A lone aspartate sits among the nonpolar and polar side chains of a largely helical binding site on the target, a TIGR04076 family protein from Sporocytophaga. A 78-residue helical minibinder was mutated against this site, and each mutant was compared with the best design so far, the current lead. Nothing was measured experimentally: all structures and binding effects were computational predictions.

Target sequence: METTQTYLKEIFATDQGAVYQCDKEGNFLLDFAGQTSAFKFPCFFALRKRINQIDLAKMISNPDTSSDIEIICPCGSNRVFVLNTMEIIQLKDLLNGAKVMMELNSILFERLYRVAV

Starting binder: MTREEIEELFEEARRKYFSEFVAEILELMRIVAAKAKEQKEHAPVYLRKMQRLAELVPPEGIEEVGRIFAELIEAVNQ

Here is the predicted structure of the unmutated complex.
């Protein structure tokens, strides 16, 4: 049962999806390509690392369209991602943007909370 | 730092990330254009990849996309 929707904070969004943080369950929700997947924090960052390790220059340089597929089985999830080069770029954008926003939000919370107190 | 200064840092970081994403897409487009010139027998495949990459570029990158496409079309026509 997805009981956490009222506690979701949008971290970053693109035209292709969004990343939400669920404080109640202590996880991230990744909405990508019309599907939503839940990740514990370490598994979310492992997925981001895996996506960033893909050699996009090599993939885009290959004229064989039947080889334009990367299969990713993230930790802590039964969901398998079967992605072409463009979907990898879109997911990479979403995950990297989310990480930047998480880091900045952490800095802003620390600064604003300390000043306000 | 003031709240306003922190919020400005937030906006600058977001803008920098956005610029880095655009630069990555444009670099991939240049790689595809070079491959299309090198492997003309596969030009239709690379032109399709180029079109799909261009669809990912936000408005501030559209002028550079146009330059890359113009160069590719000229190179393919010799």
């Amino acid at each position: 049962m997805e009981t956490t929707q009222t506690y979701l904070k949008e971290i970053f969004a693109t035209d292709q999806g969004a990343v939400y943080q669920c404080d109640k369950e202590g996880n991230f929700l990744l909405d990508f390509a019309g599907q939503t997947s839940a990740f514990k924090f370490p598994c979310f960052f492992a997925l981001r690392k895996r996506i960033n390790q893909i050699d996009l220059a090599k993939m885009i340089s290959n004229p064989d369209t039947s080889s334009d597929i990367e299969i990713i089985c993230p930790c802590g999830s039964n969901r398998v991602f079967v992605l072409n080069t463009m979907e990898i770029i879109q997911l990479k954008d979403l995950l990297n943007g989310a990480k930047v926003m998480m880091e900045l939000n952490s800095i802003l919370f620390e600064r604003l909370y300390r000043v306000a107190v | 730092m003031t709240r306003e200064e922190i919020e400005e840092l937030f906006e600058e970081a977001r803008r920098k990330y956005f610029s880095e994403f655009v630069a990555e897409i444009l670099e991939l487009m240049r790689i595809v254009a070079a491959k299309a010139k090198e492997q003309k027998e596969h030009a239709p495949v690379y032109l399709r990849k180029m079109q799909r990459l261009a669809e990912l570029v936000p408005p501030e990158g559209i002028e550079e996309v146009g330059r890359i496409f113009a160069e590719l079309i000229e190179a393919v026509n010799q």

In the starting model, binder helix 1 ran from target L112 and L108, past the aspartate, D93, to A57 and S61. Helix 2 covered target I60, P63, M86, I89 and Q90. All mutations below were in the binder.

## Mutant 1: F10L

With F10L, engagement of the target was predicted to be preserved. In helix 1, F10 had packed against target M101, L104 and L108, whereas leucine reached only L108. The full reach of the ring appeared dispensable, and the lead was unchanged.

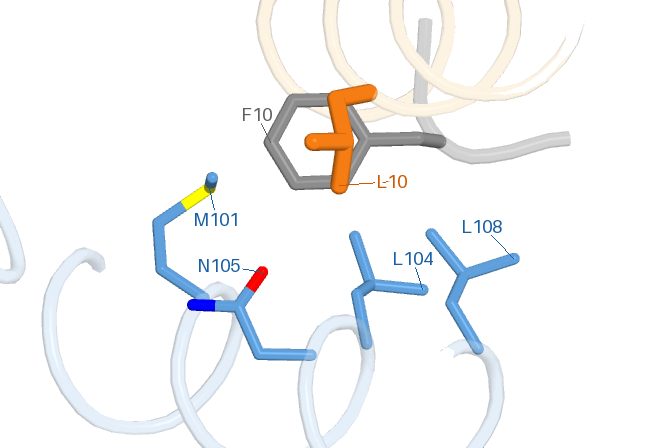
F10L beside target M101, L104, N105 and L108, with the old side chain gray, the new one orange and target residues blue. Each close-up shows one of several predicted models, with close polar atoms joined by dashes; the text goes by what most predictions agree on, which may be fewer bonds.

## Mutant 2: M1P

M1P was classified as affinity-enhancing in the prediction. The N-terminal methionine had made no stable contact, but proline rested on target L112, while binder I6 lost L108. A rigid, nonpolar ring may have suited this hydrophobic edge better than a flexible chain. M1P was carried forward.

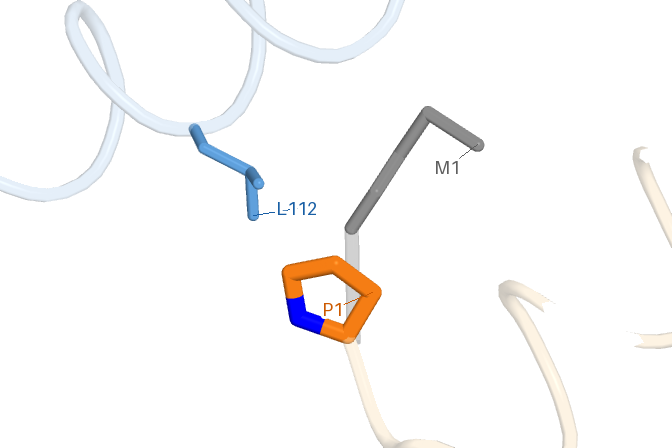
M1P near target L112, with the old binder superimposed on the new pose.

## Mutant 3: F21I

With F21I, the modelled binder gripped the target less well. F21, in helix 1, had spanned target I89 and D93; isoleucine kept only D93. The shorter, branched side chain probably left I89 less covered, and an added hydrogen bond from binder Y17 to the target G97 backbone did not compensate. The mutation was dropped.

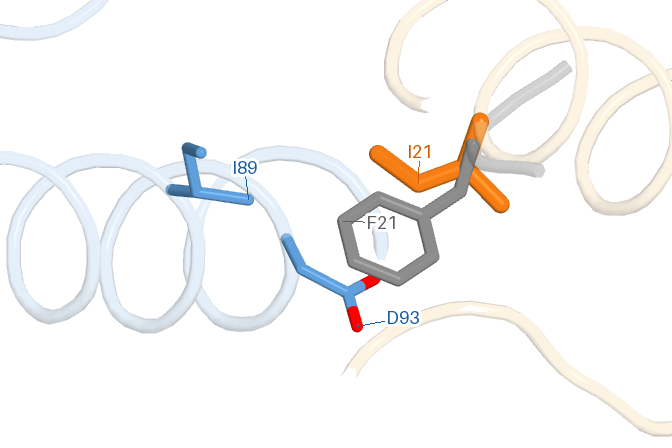
F21I beside target I89 and D93.

## Mutant 4: F21S+L56W

F21S+L56W was a heavy loss for predicted binding and was discarded. Serine hydrogen-bonded to target D93 but gave up I89. In helix 2, tryptophan kept target Q90 and exchanged I89 for M86, which binder R52 no longer touched. New polar contacts elsewhere did not rescue the design. Losing nonpolar cover of I89 from both helices was a plausible cause, although the blame could not be divided.

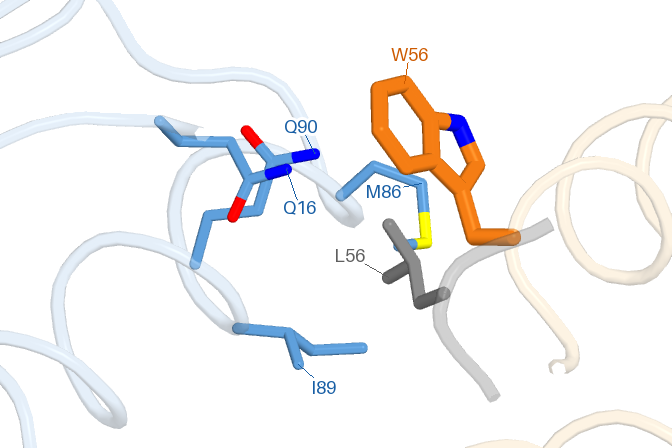
L56W among target Q16, M86, I89 and Q90.

## Mutant 5: Y46F

The computed interface of Y46F was about as favorable as that of the current lead, which was retained. This helix 2 ring still lay against target S61 and P63, but lost its hydrogen bond to the S61 backbone. The hydroxyl therefore seemed to add little.

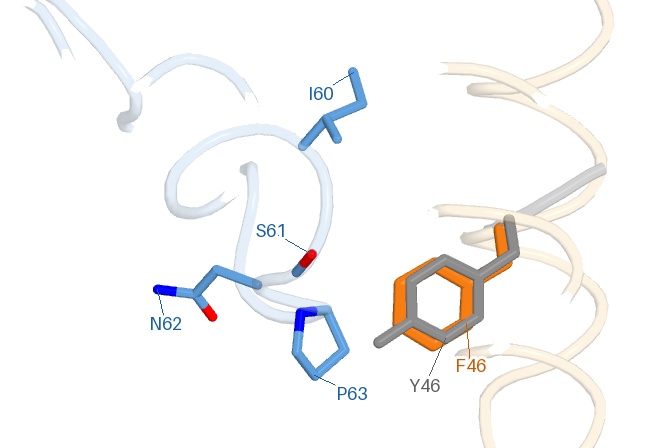
Y46F beside target I60, S61, N62 and P63.

## Mutant 6: L53F

On taking L53F, the binder was expected to engage the target more weakly. Phenylalanine kept the leucine's contacts with target I60 and M86 and added I89, while neighboring binder L56 lost target Q90. Despite that addition and new polar contacts elsewhere, the larger ring may have crowded helix 2 against the target. Leucine was kept.

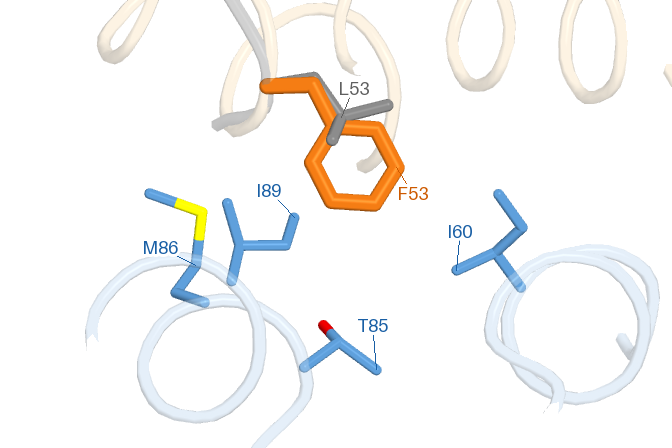
L53F among target I60, T85, M86 and I89.

## Mutant 7: Y46S

Y46S was classed as strongly reducing predicted affinity and was rejected. Tyrosine had packed on target S61 and P63 and hydrogen-bonded to the S61 backbone; serine made no lasting contact. Together with Y46F, this suggested that the ring mattered most, probably as a broad surface against the proline.

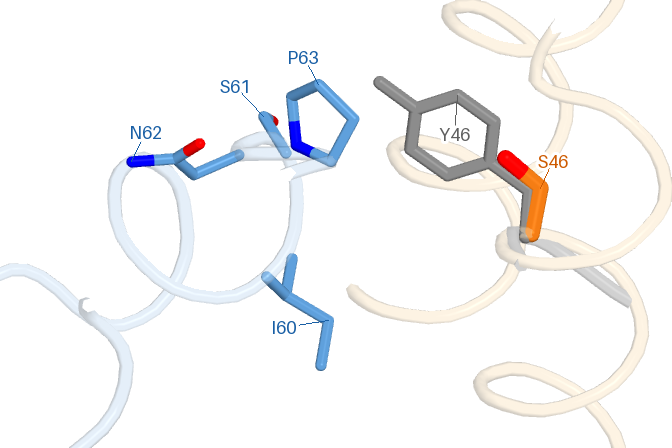
Y46S beside target I60, S61, N62 and P63.

## Mutant 8: F10Y+Y17H

With F10Y+Y17H, the predicted grip on the target improved. In the lead, F10 had touched target L104, N105 and L108; tyrosine packed on M101, L104 and L108 and hydrogen-bonded to N105. Further along helix 1, histidine reproduced Y17's packing on target F12, D93, N96 and G97 and its hydrogen bonds to D93, including the backbone. Binder P1 lost target L112. Both polar rings suited these mixed surfaces, but neither mutation was tested alone. The pair entered the lead.

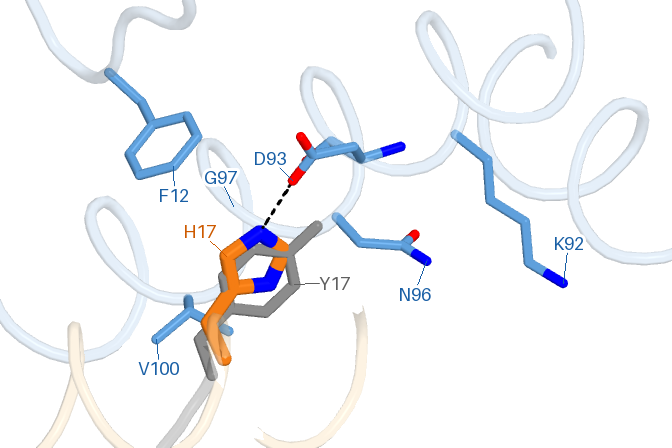
Y17H among target F12, K92, D93, N96, G97 and V100.

## Mutant 9: L9K+R52I

L9K+R52I was judged neutral for predicted binding and was not kept. In helix 1, lysine gave up the leucine's contact with target L104 and placed a positive charge near target R111. In helix 2, isoleucine packed on target M86 as arginine had. A new salt bridge between binder K49 and target D68 may have offset some repulsion, but the individual effects were unresolved.

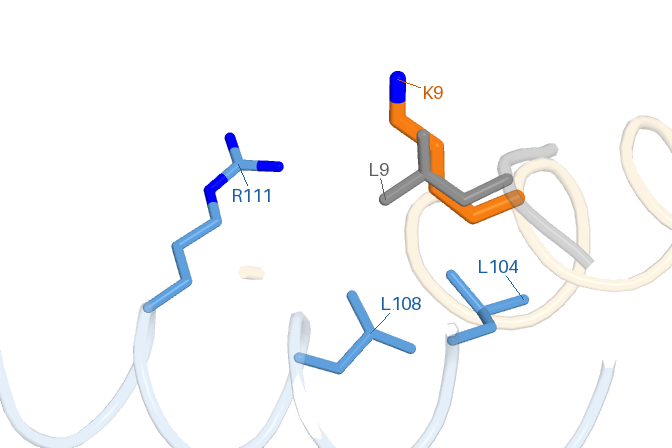
L9K near target L104, L108 and R111.

## Mutant 10: I31N+H42F

The modelled interface of I31N+H42F roughly matched that of the current lead, which stayed in place. I31, in helix 1, had packed on target A57, whereas asparagine only grazed A57 and S61. In the loop, phenylalanine lay on target P63 as histidine had, and binder K49 again paired with target D68. Both positions seemed tolerant, unless their effects cancelled.

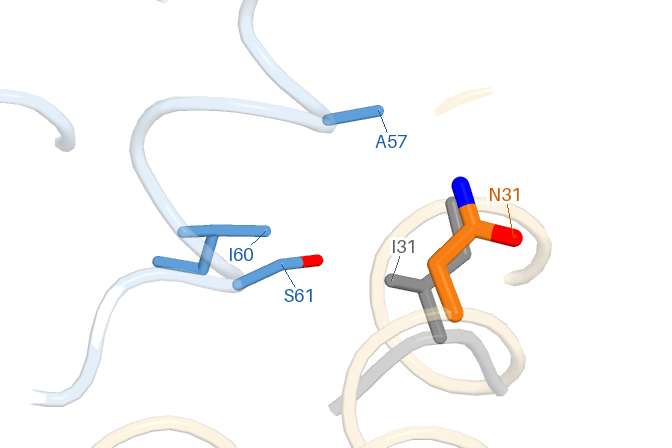
I31N near target A57, I60 and S61.

## Mutant 11: Y10R

With Y10R, engagement was expected to hold steady, and tyrosine was retained. Arginine lost target L108 but kept M101, L104 and the hydrogen bond to N105. Its aliphatic stem and polar tip apparently stood in for the ring and hydroxyl.

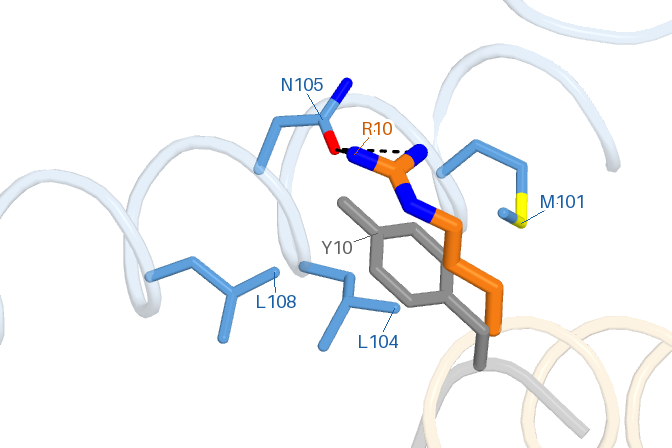
Y10R beside target M101, L104, N105 and L108.

## Mutant 12: V22T

V22T fell in the affinity-enhancing class by computation and joined the lead. Neither valine nor the similarly shaped, more polar threonine made steady target contact from this helix 1 position. Elsewhere, binder P1 regained target L112 and binder F18 met target F12. The benefit was presumably indirect; the contacts did not show how it arose.

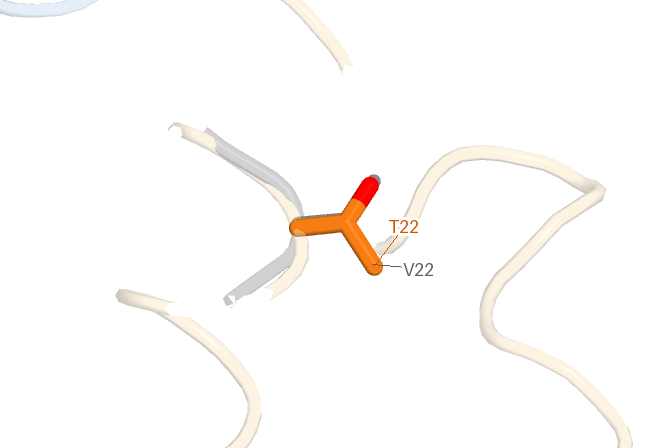
V22T, with no target residue close enough to be drawn.

## Mutant 13: Y46F

With Y46F on the updated lead, the predicted grip was about the same. Phenylalanine again kept the packing on target S61 and P63 without the backbone hydrogen bond, supporting the ring as the useful part. Tyrosine remained.

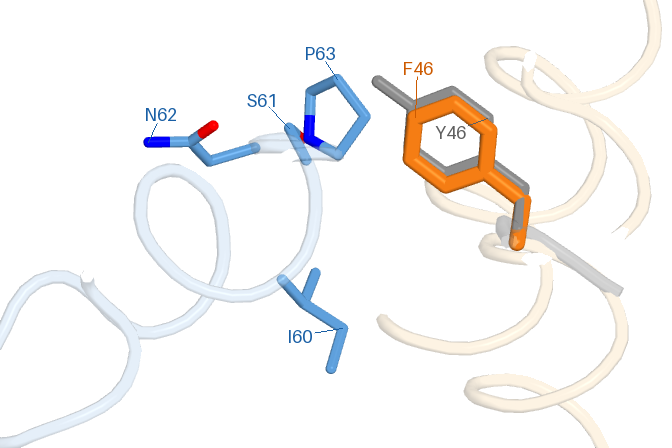
Y46F beside target I60, S61, N62 and P63.

## Mutant 14: K35A+L53F

K35A+L53F was a setback for predicted binding and was dropped. Alanine, in helix 1, still touched target S61 as lysine had. F53 again added target I89 to I60 and M86, while helix 1 contacts shifted and binder F18 lost target F12. Since L53F alone had been unfavorable, it was the likelier cause.

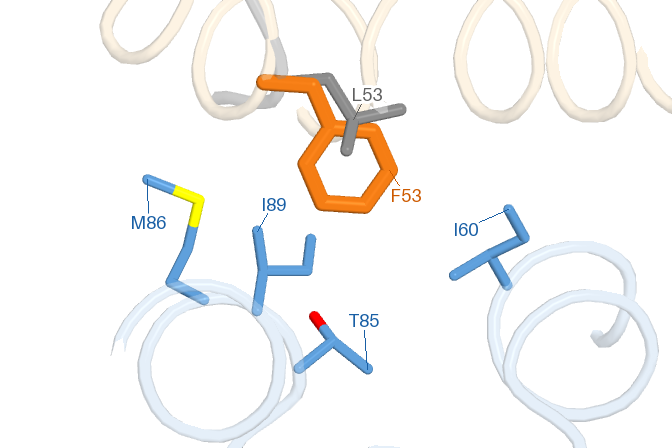
L53F among target I60, T85, M86 and I89.

## Mutant 15: F21Y+K35S

The computed interface of F21Y+K35S was on a par with that of the current lead, and neither mutation was adopted. Tyrosine preserved the phenylalanine's packing on target I89 and D93, and serine kept the lysine's contact with target S61. Unlike isoleucine or serine at position 21, an aromatic ring evidently still reached I89.

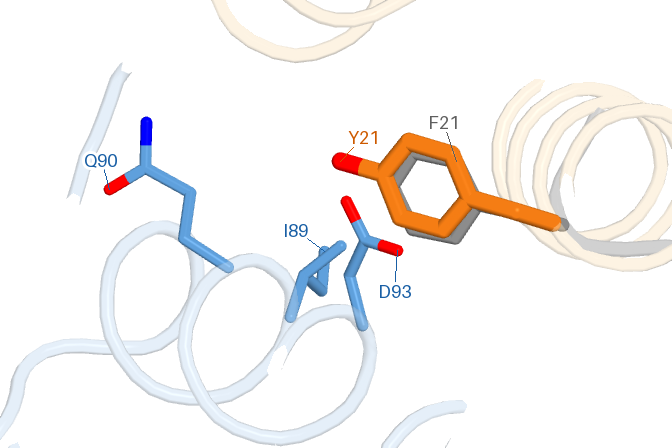
F21Y beside target I89, Q90 and D93.

## Mutant 16: K35A+G61A

With K35A+G61A, engagement was predicted to be unchanged, and the lead stood. A35 maintained contact with target S61, while binder position 61, in helix 3, had no steady target contact as glycine or alanine. The long lysine appeared unnecessary, which pointed further to L53F as the liability in mutant 14.

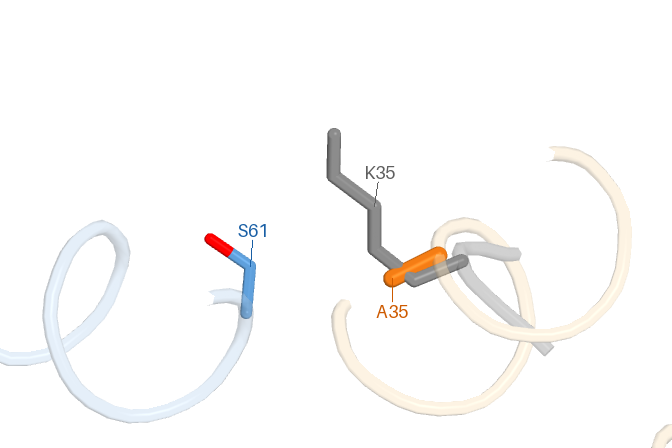
K35A beside target S61.

## Final design

The best design carried M1P+F10Y+Y17H+V22T. It was predicted to bind far better than the starting binder, with a confidently modelled interface.

Final binder: PTREEIEELYEEARRKHFSEFTAEILELMRIVAAKAKEQKEHAPVYLRKMQRLAELVPPEGIEEVGRIFAELIEAVNQ

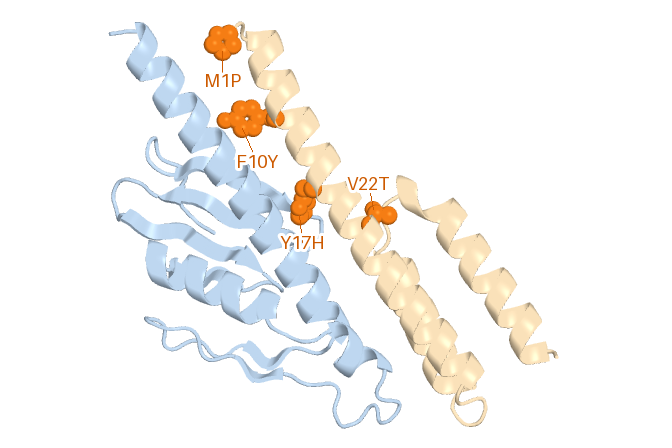
The final complex, with the target pale blue, the binder pale orange and side chains that differ from the start as orange spheres.

## What the predictions favored

The predictions favored aromatic rings at binder position 46, against target S61 and P63, and position 21, across target I89 and D93. Tyrosine or phenylalanine served at either. The hydrophobic patch of target I60, M86 and I89 was best matched, among the mutants tried, by leucines at binder positions 53 and 56.

Along helix 1, the favored pairing was H17, hydrogen-bonded to target D93, with a residue at position 10 that combined packing on target M101 and L104 with a hydrogen bond to N105, either tyrosine or arginine. P1 near target L112 and T22, outside the direct interface, also improved predicted binding. Binder positions 9, 31, 35, 42 and 52 appeared permissive, though they were changed only in pairs.

The changes to avoid were removing the ring at position 21 or 46 and enlarging L53 to phenylalanine. Where such changes brought extra contacts, those did not make up for the predicted loss.